# Designing a Minibinder Against a Putative Prefoldin Subunit 5

The target is a putative prefoldin subunit 5 from the algal family Selenastraceae, possibly just one domain of it. The binder is a 72-residue minibinder.

Target sequence: MRASATQLSSVRESVESNCNDLADKSMQLQRLMAHFSSSNRAVQGLADSKPGQPLMVPLTESLYVPAKLADTRSVLVDVGTGYFVQMTTDAASDFCRRKSTKLEDTLKTVNQTLGEKRRALSQIDEVLAQKMAAGRQQQQQQQQQQPQQQTRGKSG

Starting binder sequence: GPSRFRPFVVLADVEIENPEDPEIRRLIDEVAARIRAAAAAGRSRLEFPDEERGTPYALALDDDGRLYVAAQ

Predicted complex (target, then binder):
């Protein structure tokens, strides 16, 4: 019983670590999806804008200067490689949408796996609690029976 | 591993107003120098530290010296 509880505790630690890793991955995917969604919205807003539309451009961390949109149909895109690709706003929006869709599919799989692992962890915790309670009960019964048995053996 | 995702960044083409103003020209020249230094170091863009909550700002130049700014 103690060996089984010890083995189950070891498995619990492994499953919990896996849950933590999956949760971290889920958060990373959600952040990236949010970024592509925000980028898509920005691209759509740019496509709906006209050249000459005013905006404020940060030139330092704290200093903004007035500027105007120039070409609203073309953007530079860092596609995750550190190099810029010039593309139309339509192409950039489509790229953002495709990337977000692929991430959503991956996120669904990660969240499904995480849910399965969390349920397994909960089941392990329930069994472990029952085994530890049963072990204490057996130890208490053994301690009470031992003194009585020794006393009966001498009294008899 | 895949833990080093680089965020996708869209940069819009902009023109600074009043570029003849001496203070604005000095700022543009300073920023252009910083962007080119970042490019020489292998960075695609100049990013500002995220001292405030939100997405970092990014600036880049093309070969013609046109300024591009990341949208939030």
């Amino acid at each position: 019983m103690r060996a089984s509880a010890t083995q189950l505790s070891s498995v619990r630690e492994s499953v919990e670590s896996n849950c933590n890793d999956l949760a971290d991955k889920s958060m990373q995917l959600q952040r990236l999806m949010a970024h592509f969604s925000s980028s898509n919205r920005a691209v759509q807003g740019l496509a709906d804008s006209k050249p000459g539309q005013p905006l404020m451009v940060p030139l330092t961390e704290s200093l903004y200067v007035p500027a105007k949109l120039a070409d609203t149909r073309s953007v530079l895109v860092d596609v995750g490689t550190g190099y810029f690709v010039q593309m139309t706003t339509d192409a950039a929006s489509d790229f953002c949408r495709r990337k977000s869709t692929k991430l959503e599919d991956t996120l669904k799989t990660v969240n499904q796996t995480l849910g399965e692992k969390r349920r397994a962890l909960s089941q392990i915790d329930e069994v472990l609690a029952q085994k530890m309670a049963a072990g204490r009960q057996q130890q208490q019964q053994q301690q009470q029976q031992q003194p009585q048995q020794q006393t009966r053996g001498k009294s008899g | 591993g895949p833990s080093r995702f680089r965020p996708f960044v869209v940069l819009a083409d902009v023109e600074i107003e009043n570029p003849e103003d001496p203070e604005i020209r000095r700022l543009i020249d300073e920023v252009a120098a910083r962007i080119r230094a970042a490019a020489a170091a292998g960075r695609s863009r100049l990013e500002f530290p995220d001292e405030e909550r939100g997405t970092p700002y990014a600036l880049a130049l093309d070969d013609d010296g046109r300024l591009y700014v990341a949208a939030q």

Every structure and every verdict on binding here is a computer prediction of interface quality; no experiment stands behind any of them.

## The site

The target offers a mostly greasy surface. Helix residues such as F36, V43 and L46 sit near strand residues such as L55, V57, L59, V75 and L76. Charges dot the area: K68 is positive, while E61, D71 and D78 are negative.

The binder lays its first strand along this surface. The backbones of its V9, L11, D13 and E15 pair with the target's D78, L76, A70 and K68, while V10, A12, V14 and I16 turn to greasy target residues. Binder F8 sits among F36, V77, F95 and C96. Farther along, binder F48 and Y57 cover the target's P58 region, and binder S44 and R45 reach D78.

Each round changes the best design so far, the parent.

## Round 1: E to Q at position 15, F to M at position 48

Q: E15, on strand 1, pairs through its backbone with the target's K68 and touches A70. F48, on strand 2, lies over P58, L59, T60 and E61. What happens if E15 loses its charge and F48 its ring?

A: Predicted affinity is essentially unchanged, and the parent stays. Q15 keeps both contacts. M48 still covers L59 and T60, though it lets go of P58 and E61. Methionine is also greasy, which probably softens the loss of the ring.

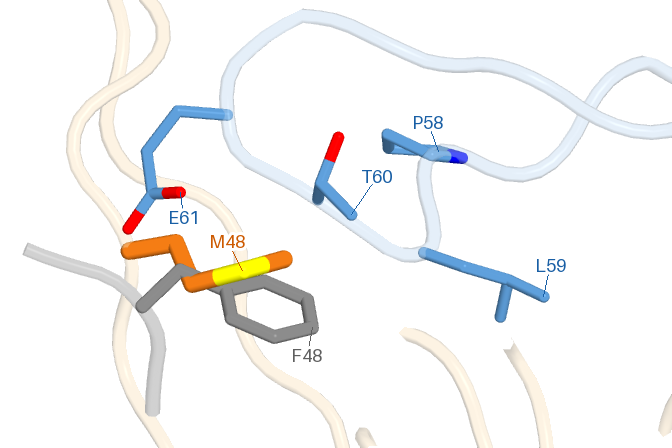
Old F48 in gray and new M48 in orange, beside the target's P58, L59, T60 and E61 in blue. Dashes in these pictures mark polar contacts in a single prediction; a bond that most other predictions lack is treated as absent in the text.

## Round 2: F to S at position 48, Y to V at position 57

Q: F48 covers the same four target residues as before. Y57, on strand 3, rests on P58 and Y64 and hydrogen-bonds to Y64. Can this corner manage with smaller side chains?

A: The pair is predicted to diminish binding, so the parent is kept. Neither S48 nor V57 holds a lasting contact with the target, and binder R45 also loses its salt bridge with D78. Serine is small and polar, likely a poor stand-in for a ring on a greasy patch, but the two mutations can't be separated.

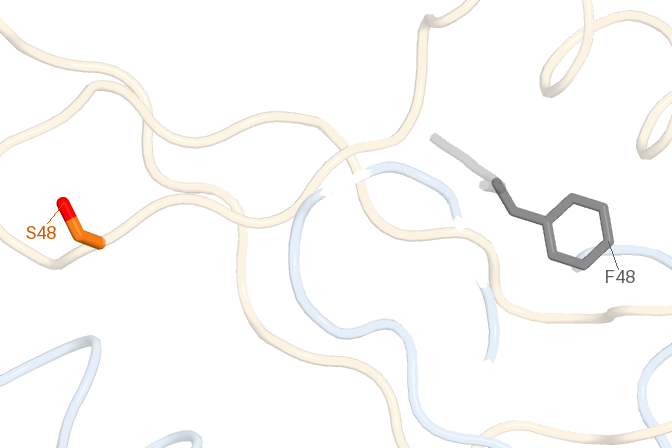
S48 and the F48 it replaces, with no target residue close enough to be drawn.

## Round 3: E to D at position 17, Y to K at position 57

Q: E17, in the loop after strand 1, pairs through its backbone with the target's P66 and touches A67. Y57 has the contacts described above. One mutation shortens an acid; the other swaps a ring for a positive charge. What do they do?

A: The predicted effect is positive, and this design becomes the parent. D17 keeps its old contacts and adds a salt bridge with the target's K68. K57 stays on P58 and Y64, keeps a hydrogen bond to Y64 and gains one to the backbone of E61. The added polar contacts may explain the gain, though not which mutation matters more.

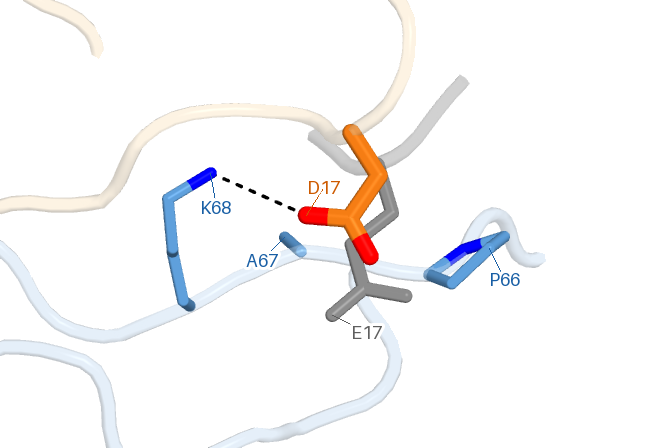
D17 replacing E17, near the target's P66, A67 and K68.

## Round 4: S to T at position 44, R to Q at position 45, F to W at position 48, K to D at position 57

Q: S44 touches G82 and F84, while its neighbor R45 bridges to D78. F48 covers L59, T60 and E61, and K57 has the contacts it just gained. How does the interface take four changes at once?

A: Predicted affinity is far lower, and the parent stands. Q45, W48 and D57 have no lasting target contact, and T44 now touches only Y83. Losing the positive charges of R45 and K57 near the acids D78 and E61 probably hurts, but four mutations share the blame.

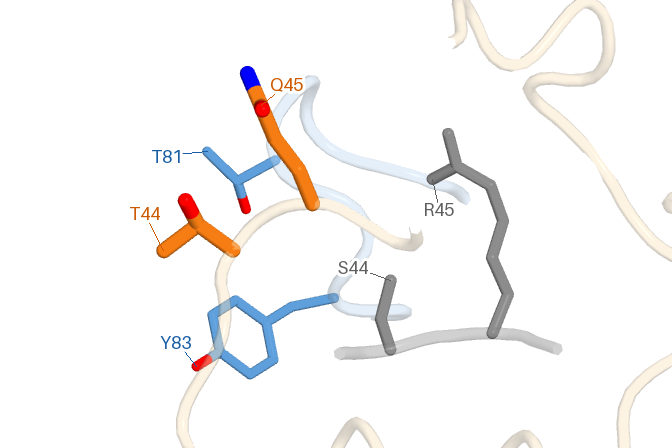
T44 and Q45 with the residues they replace, near the target's T81 and Y83.

## Round 5: Y to H at position 68, Q to D at position 72

Q: Y68, on strand 4, rests on the target's L76. Q72, the binder's last residue, only just reaches A42. Do changes this far toward the edge matter?

A: Together they are predicted to boost binding, and the design becomes the new parent. H68 keeps its contact with L76, and D72 hovers near S38 and A42. Elsewhere, binder P7 now meets H35 and binder D62 meets L76. These small shifts don't clearly explain the gain.

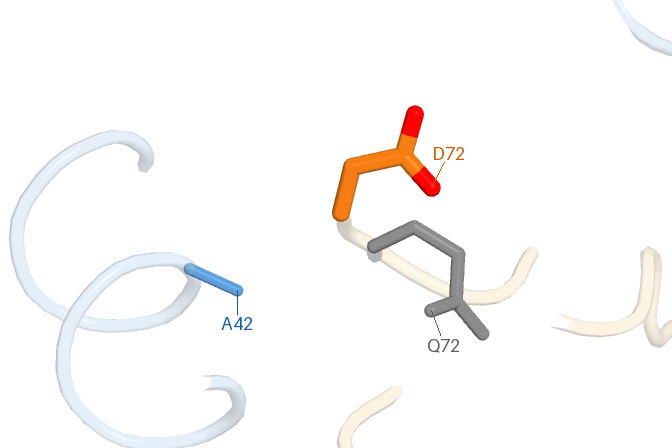
D72 in place of Q72, near the target's A42.

## Round 6: F to Y at position 5, P to E at position 7, V to A at position 9, A to S at position 12

Q: F5 has no lasting contact, and P7 touches L32 and H35. V9 pairs through its backbone with D78, and A12 faces L46. What does this reworked leading end do?

A: No real change is predicted, so the parent remains. Y5 comes loosely near L32 and H35, and E7 drifts toward D78 and G80. A9 keeps the backbone pairing and S12 still meets L46. That preserved strand contact may be why the design holds steady.

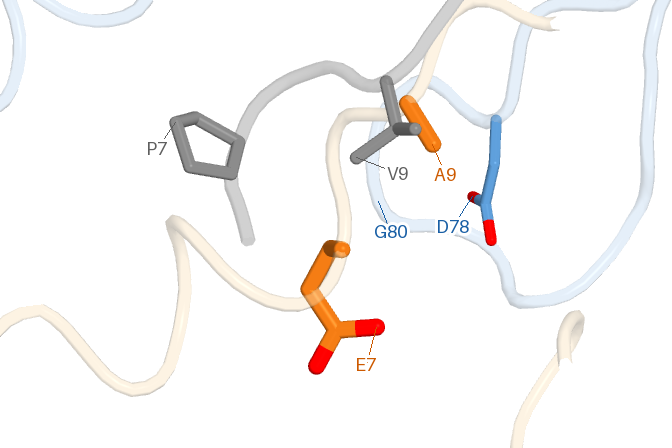
E7 and A9 with the residues they replace, near the target's D78 and G80.

## Round 7: P to F at position 7, D to R at position 13

Q: P7 touches L32 and H35. D13, on strand 1, pairs through its backbone with A70 and hydrogen-bonds to the backbone of D71, yet its negative charge sits close to D71's own. Does reversing that charge help?

A: Predicted affinity barely moves, and the parent is retained. F7 now touches G80. R13 keeps its backbone pairing but loses its contacts with D71. Relief from the like charges may be offset by the lost hydrogen bond.

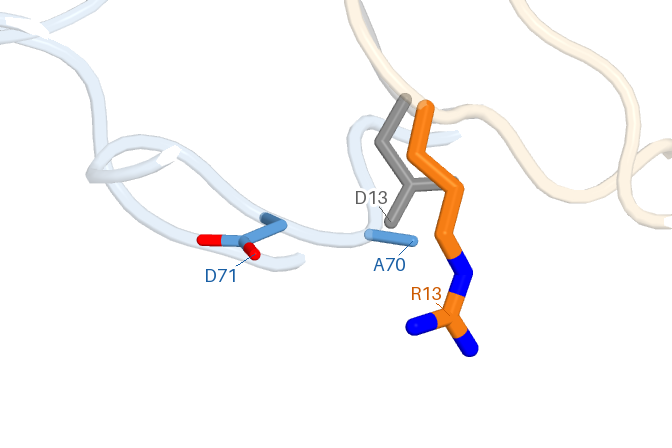
R13 replacing D13, near the target's A70 and D71.

## Round 8: P to G at position 7, L to F at position 11, D to R at position 13, P to R at position 49

Q: The contacts of P7 and D13 are as in the last round. L11 pairs through its backbone with L76 and covers L76 and F84, while P49 touches E61. What does this broader set do?

A: Predicted affinity is higher, and this design becomes the parent. G7 gains a backbone pairing with G80, F11 keeps all of L11's contacts, and R13 again keeps its pairing with A70. R49 is only loosely near E61, but binder D50 now touches Y64 and E51 pairs with E61. The extra contacts fit the gain, though no single mutation can claim it.

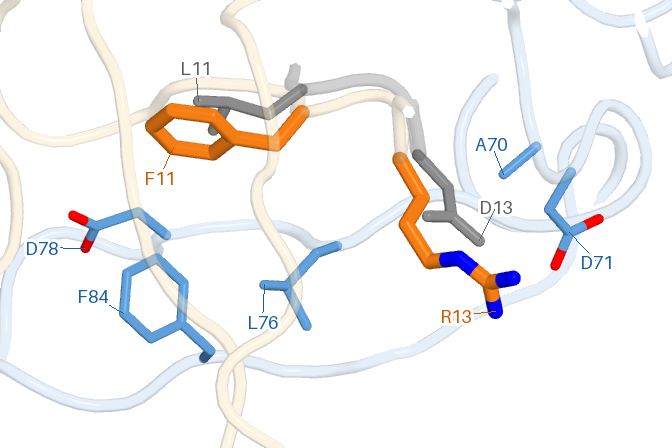
F11 and R13 replacing L11 and D13, near the target's A70, D71, L76, D78 and F84.

## Round 9: D to S at position 17, F to L at position 48

Q: D17 holds P66, A67 and the salt bridge with K68. F48 covers P58, L59, T60 and E61. Are the charge and the ring both needed?

A: The predicted effect is close to neutral, and the parent carries on. S17 keeps its pairing with P66 but loses the salt bridge. L48 covers all four of F48's partners, so greasy bulk may count for more here than a ring.

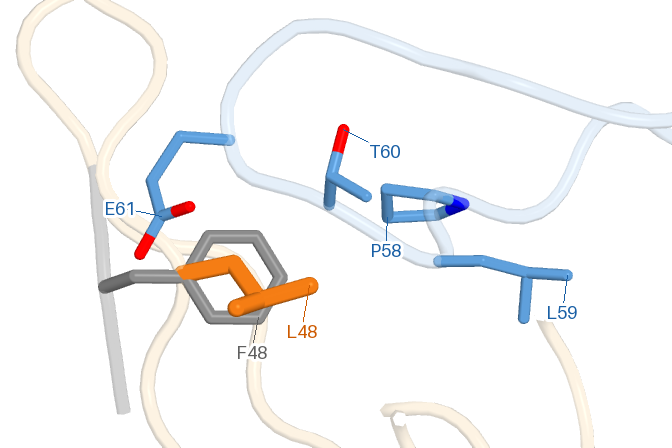
L48 replacing F48, beside the target's P58, L59, T60 and E61.

## Round 10: F to K at position 8, D to F at position 17, K to R at position 57, V to P at position 69

Q: F8 nestles among F36, V77, F95 and C96, and its backbone hydrogen-bonds to H35. D17 bridges to K68, K57 touches P58, and V69, on strand 4, touches V57. Can they all change together?

A: The set is predicted to diminish binding severely, and the parent stays. The model can't place this binder reliably, so there are no new contacts to read. A positive charge in F8's greasy surroundings is a likely problem, but the other three mutations may contribute.

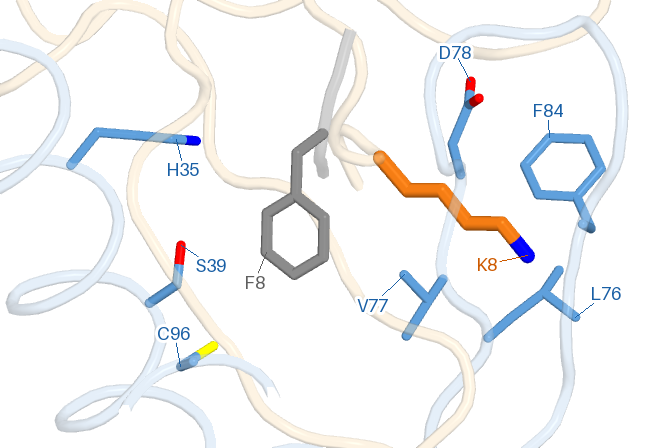
K8 replacing F8, near target residues including H35, V77, D78 and C96.

## Round 11: R to W at position 13, S to W at position 44

Q: R13 pairs through its backbone with A70. S44 hydrogen-bonds to D78 and touches G82 and F84. Is there room for two large rings?

A: Predicted affinity is much lower, so the parent is unchanged. Again, no dependable placement emerges. Tryptophan is far bulkier than serine, so crowding at position 44 is plausible but unproven.

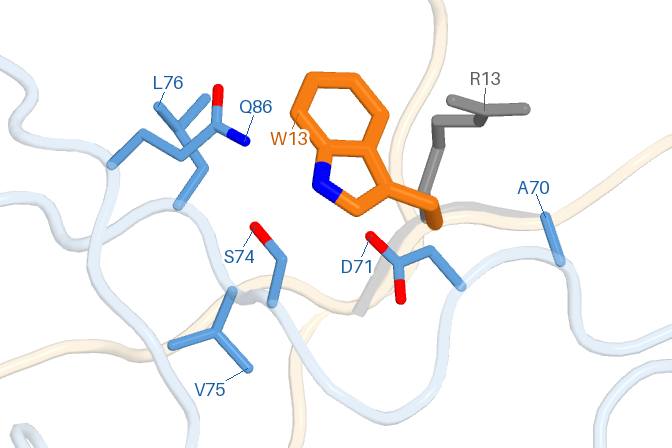
W13 replacing R13, near target residues including A70, D71 and L76.

## Round 12: R to T at position 13, V to N at position 14, E to Q at position 15, R to K at position 45

Q: R13 and E15 pair through their backbones with A70 and K68. Between them, V14 faces L55 and V57. R45 bridges to D78. What do four mostly mild swaps add up to?

A: The predicted effect is strongly negative, and the parent holds. The model loses its grip on how the two proteins meet. N14 puts a polar group against greasy L55 and V57, a likely cost, though the mutations were not tested apart.

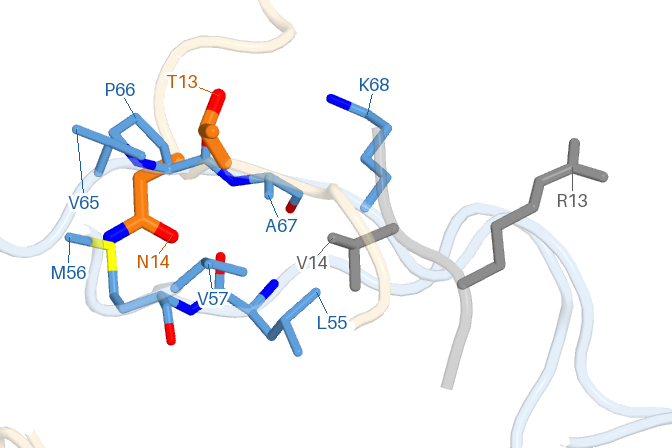
T13 and N14 replacing R13 and V14, near target residues including L55, V57 and K68.

## Round 13: F to Y at position 8, V to I at position 9

Q: F8 fills its greasy surroundings, and V9 pairs through its backbone with D78. What follows from a hydroxyl on one and extra bulk on the other?

A: Predicted affinity stays about level, and the parent is kept. Y8 mostly leaves its old partners, but I9 now covers H35, F36 and S39 while keeping its pairing. The new greasy contact may make up for the lost one.

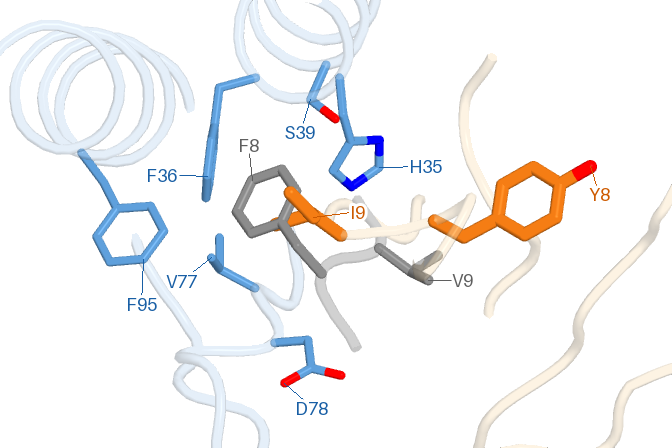
Y8 and I9 with the residues they replace, near target residues including H35, F36, S39 and D78.

## Round 14: F to L at position 11, E to Q at position 15

Q: F11 pairs through its backbone with L76 and covers L76 and F84. E15 pairs with K68 and touches A70. Does position 11 need its ring, or position 15 its charge?

A: Little difference is predicted, and the parent remains. L11 keeps every contact of F11, and Q15 keeps its pairing. Both residues at position 11 are large and greasy, which probably suits L76 and F84.

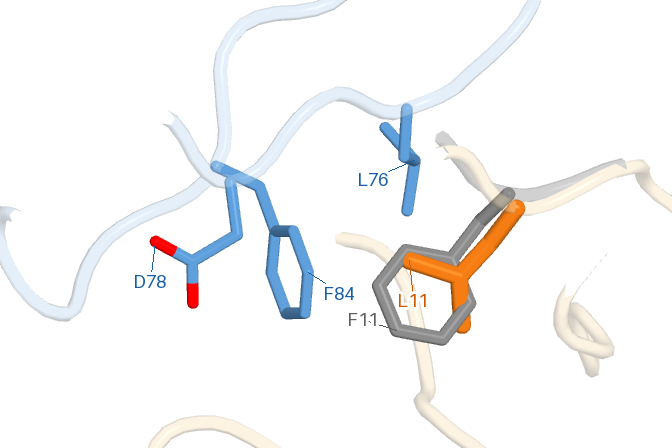
L11 replacing F11, near the target's L76, D78 and F84.

## Round 15: F to P at position 11, A to P at position 12

Q: F11 has the contacts just described, and A12 faces L46. Can the middle of strand 1 take two prolines?

A: Predicted binding drops sharply, and the parent stands. No trustworthy arrangement of the complex survives. Proline lacks the backbone N–H that strands use for pairing, a likely cause at position 11, where the backbone pairs with L76.

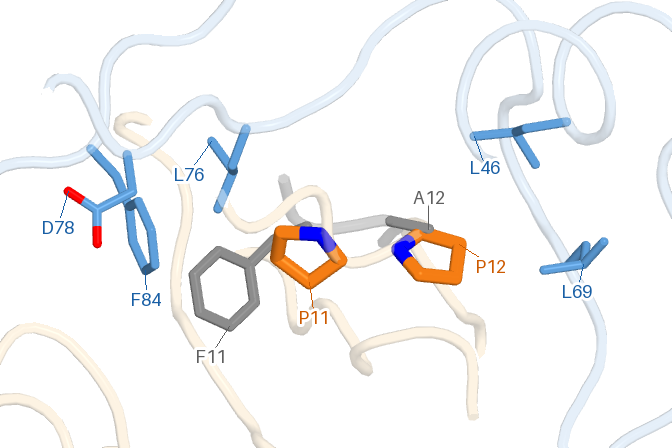
P11 and P12 replacing F11 and A12, near target residues including L46, L76 and F84.

## Round 16: S to M at position 44, K to F at position 57

Q: S44 hydrogen-bonds to D78 and touches G82 and F84, while K57 touches P58. Would greasier side chains grip better?

A: The pair is predicted to diminish binding, so the parent stays. M44 touches D78, G82, Y83 and F84, and F57 touches P58 and Y64, but S44's hydrogen bond is gone, as are binder D50's contacts with Y64. The added greasy contact may not repay those polar losses.

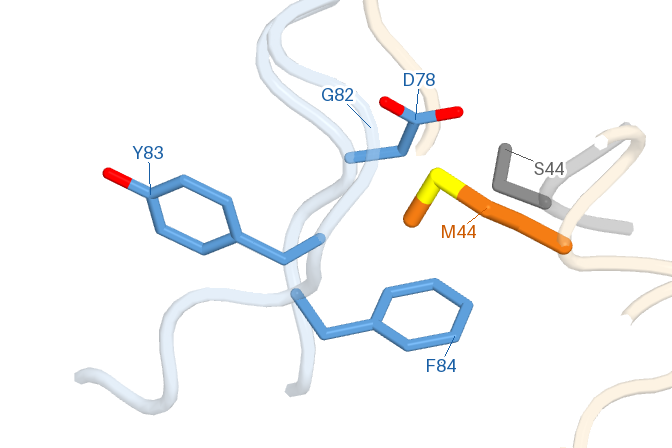
M44 replacing S44, near the target's D78, G82, Y83 and F84.

## Round 17: D to S at position 17, D to F at position 50

Q: D17 bridges to K68 and pairs with P66. D50, on strand 2, hydrogen-bonds to Y64. What if both acids go?

A: Predicted affinity is lower, and the parent is retained. S17 hydrogen-bonds to the backbone of P66 but can't replace the salt bridge. F50 spreads over P58, T60, E61 and Y64, yet binder E51 loses its contacts with E61. S17 held steady alongside L48 in round 9, so suspicion leans toward F50.

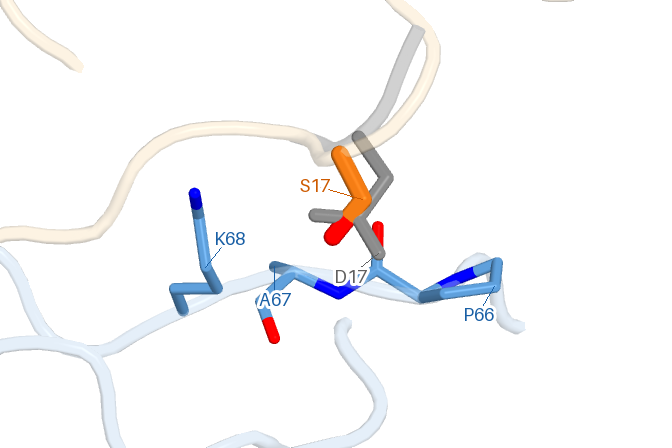
S17 replacing D17, near the target's P66, A67 and K68.

## Round 18: F to S at position 11, V to A at position 14

Q: F11 covers L76 and F84, and V14 faces L55 and V57. Is backbone pairing enough if these side chains shrink?

A: Predicted affinity falls steeply, and the parent is unchanged. S11 keeps its pairing and adds a hydrogen bond to the backbone of L76, but no longer covers L76 or F84. A14 is only loosely near its old partners. Lost greasy contact is the likely reason, shared between the two positions.

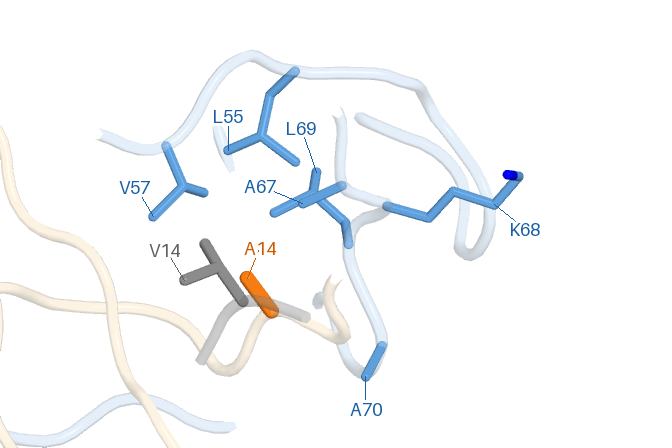
A14 replacing V14, near target residues including L55, V57 and K68.

## The final design

The parent from round 8 is the overall best, and it is predicted to bind far better than the starting design.

Final binder sequence: GPSRFRGFVVFARVEIDNPEDPEIRRLIDEVAARIRAAAAAGRSRLEFRDEERGTPKALALDDDGRLHVAAD

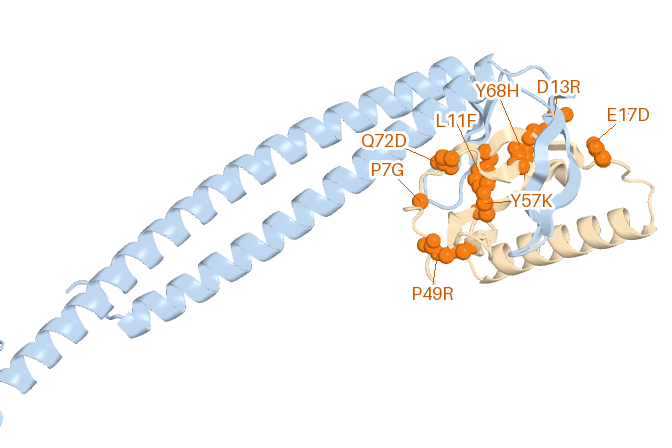
The whole final complex, with the target in pale blue, the binder in pale orange and the side chains that differ from the start as orange spheres.

## What this target wants from a binder

The predictions favor a first strand that pairs by backbone with the target's D78, L76, A70 and K68 and carries greasy side chains. At position 11, leucine and phenylalanine both serve, while the sets with serine or proline fail. Valine suits position 14; the sets with alanine or asparagine there do badly. Position 15 tolerates glutamine in two of three rounds, and its one failure came with three other mutations. At position 13, aspartate and arginine look interchangeable in round 7, beside a change at position 7.

Position 8 favors an aromatic residue. Tyrosine held up only alongside isoleucine at position 9, and lysine appeared in a failed set. Position 48 wants greasy bulk: phenylalanine, leucine and methionine all hold up, while serine and tryptophan appear in losing sets.

Polar contacts matter around the edges. Aspartate at position 17 can bridge to K68, though serine is sometimes tolerated. Serine at 44 and arginine at 45 both reach D78, and every set that replaced either one lost ground. Lysine at position 57 arrived with a gain, and each later set that replaced it did worse.

What to avoid, then, is proline within the pairing strand, small or polar side chains facing the greasy strands, and greasy replacements for the polar residues at 44 and 50. Most of these mutations were tested in company, so the cautions are leads to test one at a time, not settled rules.